Interviewer: The target is a Cro/Cl family transcriptional regulator from Neisseriaceae: MDIREYFTKHPGSQLALAKLLNVTPGFVNHLVMGRRPVPIKYCLQIERYTEGKVTRRDLRPNDFAQIWPELAA

The starting antibody Fv, numbered sequentially along each chain, is: VH: QVQLVQSGAEVKKPGSSVKVSCKASGGTFKNGLFIWVRQAPGQGLEWMGRINPILGTANYAQKFQGRVTITADKSTTTAYMELSSLRSEDTAVYYCAREEVSGDLIYIVDWGQGTLVTVSS VL: DIQMTQSPSTLSASVGDRVTITCRASQSIYYWLAWYQQKPGKAPKLLIYKASTLYSGVPSRFSGSGSGTEFTLTISSLQPDDFATYYCQQNYELTGTFGQGTKLEIK

Designer: All structures and outcomes here come from comparing computer predictions, and none is measured.

Interviewer: With H: and L: marking the antibody chains and target residues unprefixed, what do H:R50W and H:T57N do in the first round?

Designer: The pair is predicted to bind worse. In the starting CDR-H2, H:R50 lies near the like-charged K19, and H:T57 rests against N22. The variant cannot be placed reliably, so its contacts offer no explanation. The starting design remains the reference, our best so far.

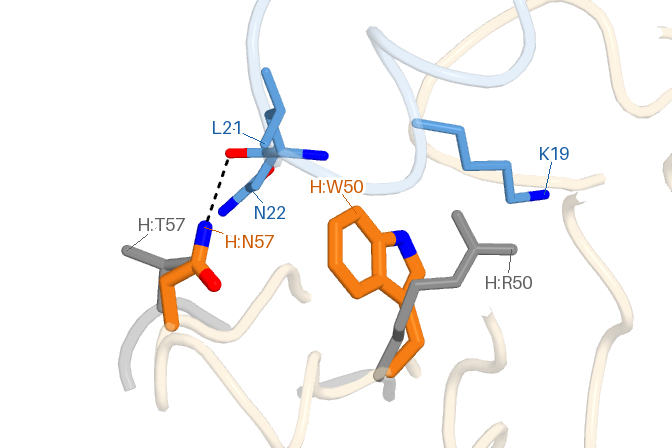
H:R50W and H:T57N beside K19, L21 and N22, with old side chains gray, new ones orange and target residues blue. These views use one predicted model apiece and draw its polar contacts as dashes; the text goes by what most predictions agree on, which may be fewer bonds.

Interviewer: What about H:G103P with L:W32Y?

Designer: The predicted effect is neutral, so neither is kept. In CDR-H3, proline trades glycine's backbone hydrogen bond to Y49 for packing on that ring and a backbone bond with S13. In CDR-L1, tyrosine covers L15 as tryptophan does.

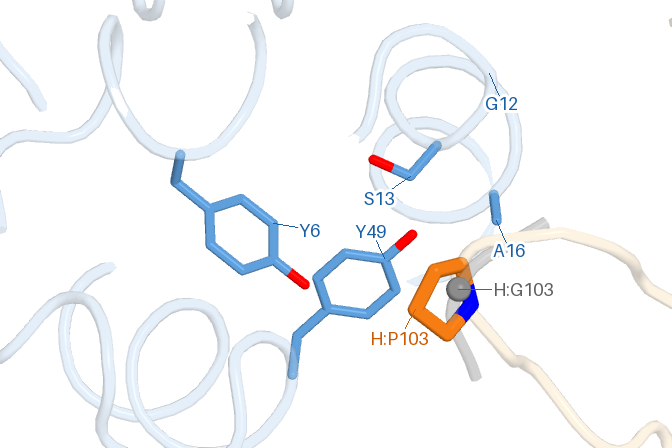
H:G103P with Y6, S13 and Y49.

Interviewer: And H:I54L with L:Y92L?

Designer: This design is predicted to bind better and becomes the reference. H:L54 still lies against Q45, and L:L92 in CDR-L3 still meets L15. With the partners unchanged, the contacts do not explain the gain or show which mutation supplies it.

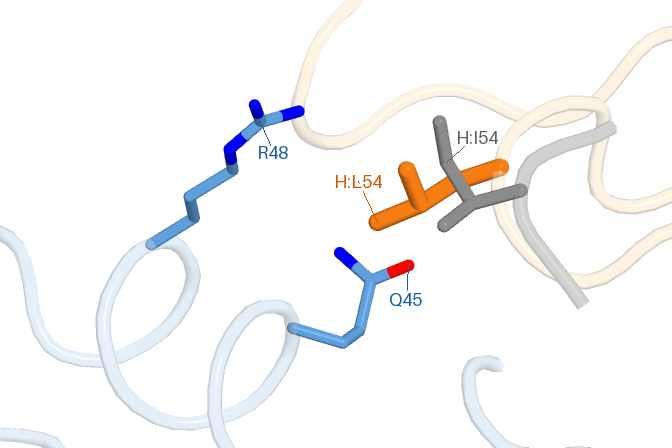
H:I54L beside Q45 and R48.

Interviewer: How do H:N31Y and H:D104N fare?

Designer: They are far inferior by the score and are dropped. In the reference, H:N31 in CDR-H1 hydrogen-bonds to the R48 backbone, while H:D104 only grazes the target. A bulky tyrosine may forfeit that bond, but the variant has no dependable pose, and either mutation could be responsible.

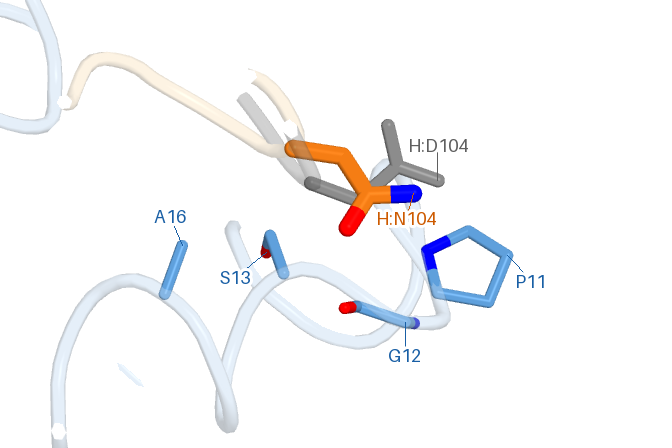
H:D104N near G12, S13 and A16.

Interviewer: What happens when H:L33F accompanies H:G103P?

Designer: The variant is predicted to bind more tightly, and both mutations enter the reference. H:F33 keeps the CDR-H1 contact with L20, while proline replaces the backbone bond to Y49 with packing against S13 and Y49. Elsewhere, H:L54 reaches L44, though H:R50 loses a bond to the K19 backbone and H:T57 leaves N22. Since proline brings no gain alongside L:W32Y, the larger hydrophobic face of phenylalanine may matter, alone or in combination.

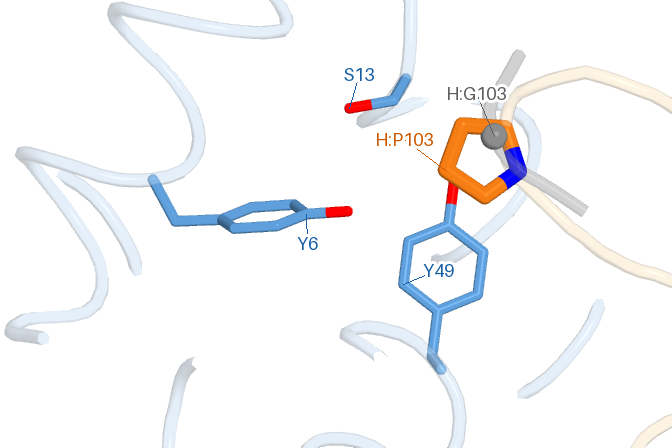
H:G103P among Y6, S13 and Y49.

Interviewer: And H:R50L together with L:W32Y?

Designer: The predicted effect is positive, making this the reference. H:L50 has no lasting target contact, but it removes a positive charge near K19, which plausibly relieves repulsion. L:Y32 holds L15 while giving up A16. Nearby, L:Y30 gains L15, L:L94 gains N22, and the L:E93 backbone bonds to K19 as L:N91 loses its bond there. Neither mutation is tested alone.

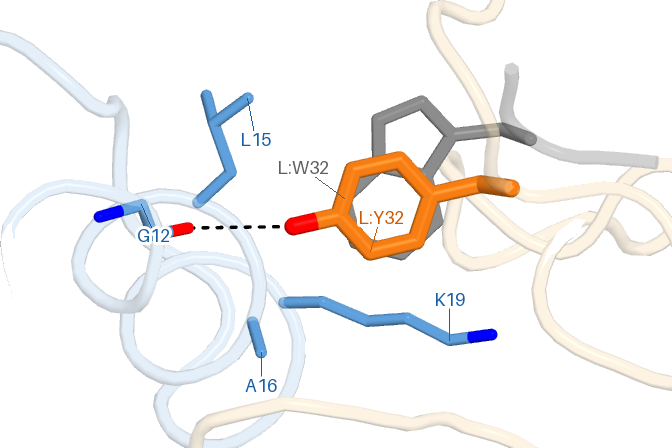
L:W32Y with G12, L15, A16 and K19.

Interviewer: What comes of H:N52D and H:L54T?

Designer: They are predicted to bind far more weakly, so the reference stands. There, H:N52 hydrogen-bonds to Q45 and the L20 backbone, and H:L54 nestles against L44, Q45 and R48. Aspartate lacks the amide's hydrogen-bond donor, and threonine offers less hydrophobic reach. Both explanations are inferences, because the variant's placement is uncertain.

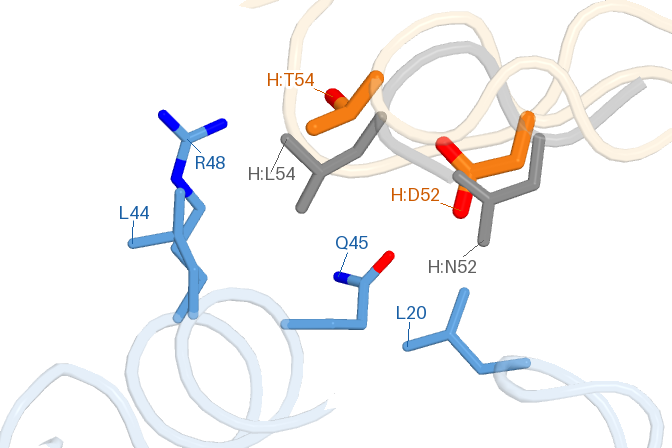
H:N52D and H:L54T overlaid on the earlier design's pose, with L20, L44, Q45 and R48.

Interviewer: What does a round with H:D104E and L:I29V give?

Designer: It is about level by the score, and neither mutation is adopted. Both are conservative changes, and neither position engages the target consistently before or after.

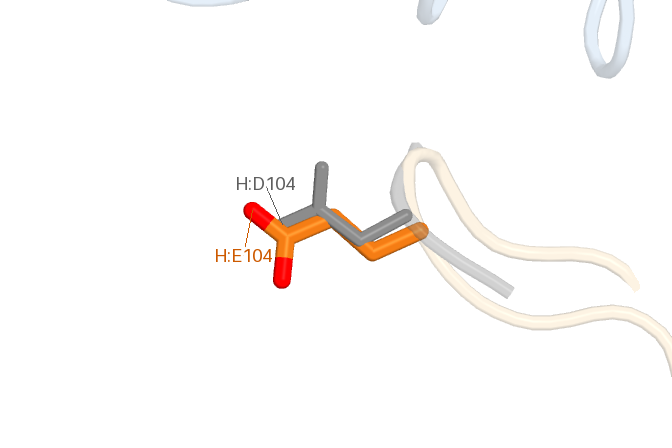
H:D104E, with no target residue near enough to draw.

Interviewer: How about L:Y31F with L:L94W?

Designer: The predicted effect is strongly negative, and the pair is discarded. L:L94 sits against K19 and N22, whereas tryptophan only brushes them, perhaps because its large ring fits poorly. L:Y31F removes a hydroxyl and a faint contact with G12, and neighbouring L:Y30 loses L15. The damage could come from either loop.

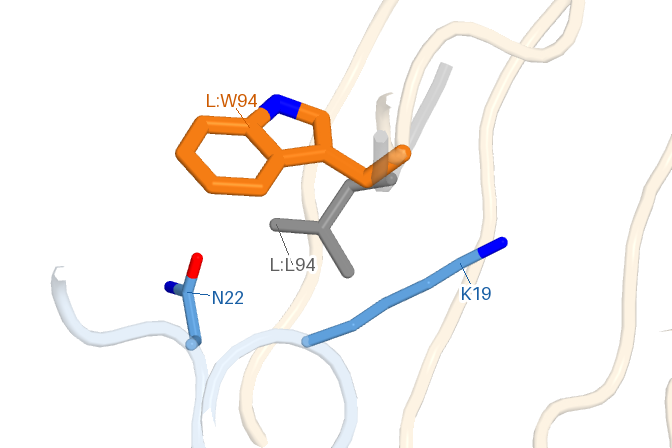
L:L94W beside K19 and N22.

Interviewer: And H:P103R with L:L94Y?

Designer: That variant is predicted to bind worse and is set aside. Arginine exchanges packing on Y49 for a backbone bond to it and contact with target H10. Tyrosine retains K19 and N22 and bonds to the V23 backbone, while H:N59 gains a bond to N22. However, H:L54 loses L44 and H:I106 loses K19. The added hydrogen bonds may not repay the lost packing.

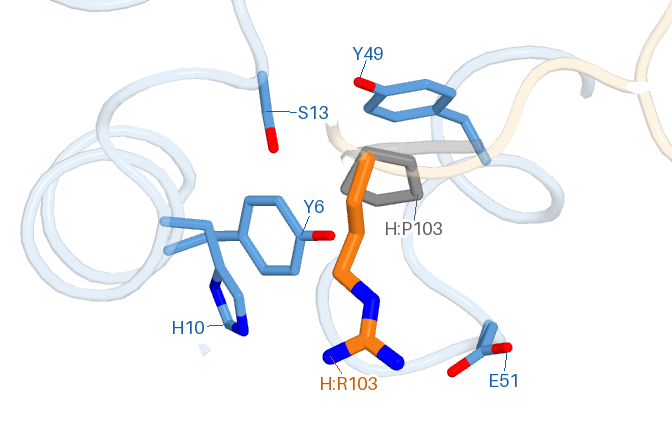
H:P103R with Y6, H10, S13 and Y49.

Interviewer: What follows from pairing H:D104E with H:L105G?

Designer: The result is superior by the score and becomes the reference. Neither CDR-H3 position has a steady target contact before or after, but H:P103 now reaches Y6, while H:I106 loses K19. H:D104E makes no evident difference in its earlier pairing, so glycine may be letting the loop settle differently, although this round does not isolate it.

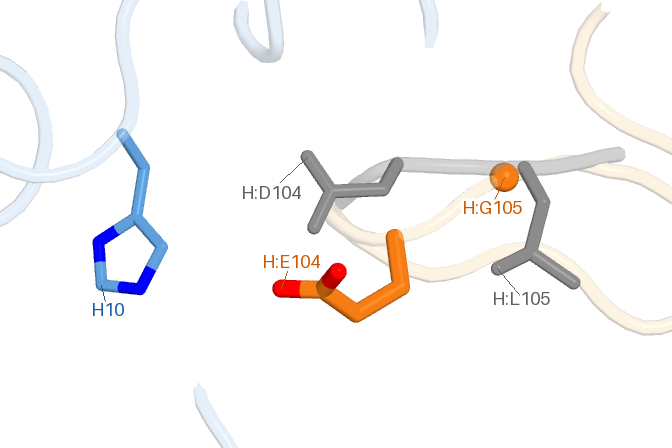
H:D104E and H:L105G near target H10.

Interviewer: What about H:I106V and L:Y31F?

Designer: Predicted binding is essentially unchanged, and the reference stays. Isoleucine rests on A16, while the shorter valine only skims A16 and K19. Phenylalanine loses the hydrogen bond that L:Y31 now makes to the G12 backbone. These contacts seem dispensable here, which casts more suspicion on L:L94W in the earlier pairing with L:Y31F.

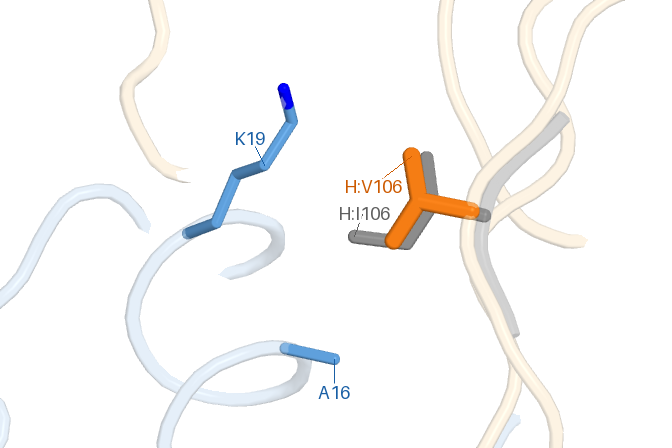
H:I106V beside A16 and K19.

Interviewer: How do H:S102G and H:P103E compare?

Designer: They are predicted to bind far worse and are not retained. H:S102 has only glancing contacts, as does its replacement. H:P103, however, packs against Y6 and Y49, which glutamate hardly engages. A charge may suit that aromatic patch poorly, and removing proline while adding glycine could also loosen the loop.

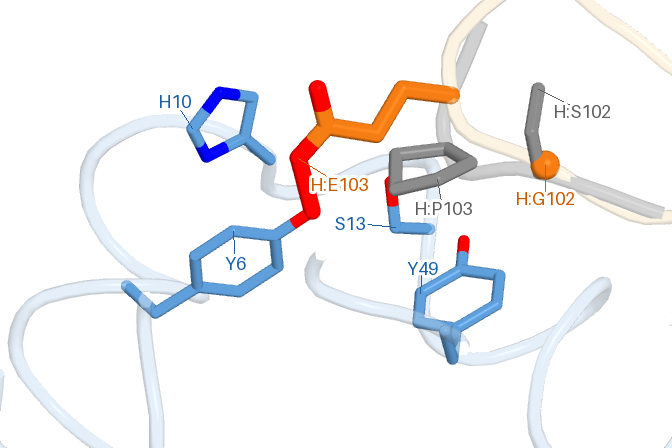
H:S102G and H:P103E with Y6, H10, S13 and Y49.

Interviewer: And H:P103V with L:E93D?

Designer: The two designs are comparable by the score, so the reference holds. Valine meets Y6 and Y49 along with H10 and S13, suggesting that another compact nonpolar residue can stand in for proline. L:D93 preserves the bond to K19, which uses the antibody backbone and so need not depend on side-chain length.

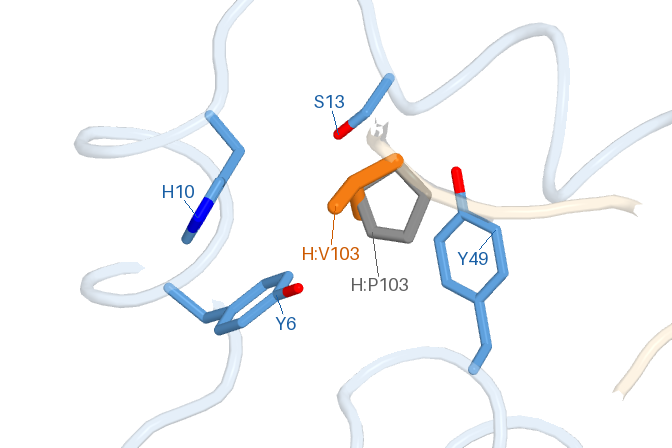
H:P103V among Y6, H10, S13 and Y49.

Interviewer: What do H:F33Y and L:Y31V do?

Designer: Together they are predicted to bind more weakly, and neither is kept. H:Y33 still lies against K19 and L20 and adds a hydrogen bond to the K19 backbone, while L:V31 loses the bond to G12. Burying a hydroxyl may cost more than its bond returns, or the light-chain loop may need an aromatic ring that valine lacks.

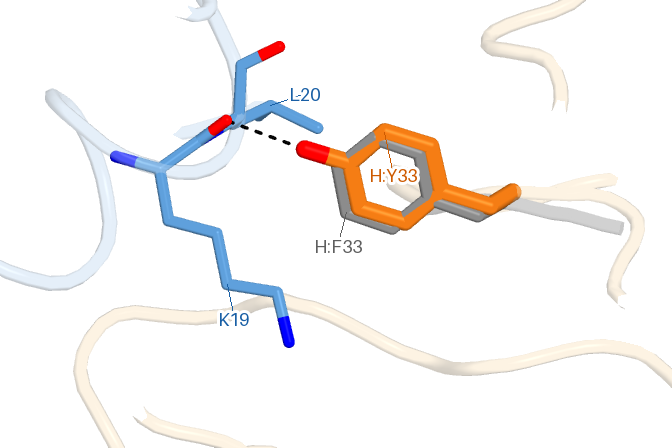
H:F33Y beside K19 and L20.

Interviewer: Which design is best overall?

Designer: The one carrying H:L33F, H:R50L, H:I54L, H:G103P, H:D104E, H:L105G, L:W32Y and L:Y92L. It is predicted to bind far better than the start, with a confidently modelled interface: VH: QVQLVQSGAEVKKPGSSVKVSCKASGGTFKNGFFIWVRQAPGQGLEWMGLINPLLGTANYAQKFQGRVTITADKSTTTAYMELSSLRSEDTAVYYCAREEVSPEGIYIVDWGQGTLVTVSS VL: DIQMTQSPSTLSASVGDRVTITCRASQSIYYYLAWYQQKPGKAPKLLIYKASTLYSGVPSRFSGSGSGTEFTLTISSLQPDDFATYYCQQNLELTGTFGQGTKLEIK

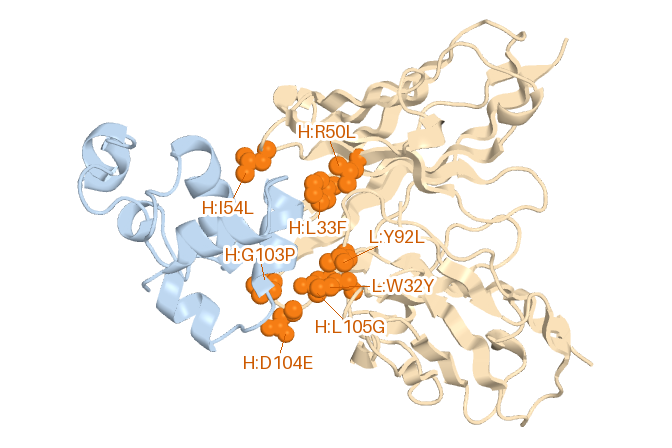
The whole final complex, with the target pale blue, the binder pale orange and side chains that differ from the start as orange spheres.

Interviewer: What does this target want from a binder?

Designer: The predictions favor hydrophobic cover for its helices: phenylalanine at H:33 over K19 and L20, leucine at H:54 against L44, Q45 and R48, and compact proline or valine at H:103 against Y6 and Y49. H:L55 and H:V101 add packing, though neither is varied. On the light chain, aromatic L:Y30 and L:Y32 cover L15, and leucine at L:94 fits K19 and N22.

They also favor keeping the amides H:N31 and H:N52, which bond to Q45 and the target backbone. K19 is met by a salt bridge from H:E99 and backbone bonds from L:N91 and L:E93, with uncharged leucine at H:50. Glycine at H:105 may help indirectly.

The mutations to avoid appear to be tryptophan at H:50, large aromatics at L:94, charges at H:103, tyrosine at H:31 or H:33, and aspartate at H:52 with threonine at H:54. Each is seen only in a pair, so individual blame is tentative. Extra hydrogen bonds alone do not ensure better predicted binding.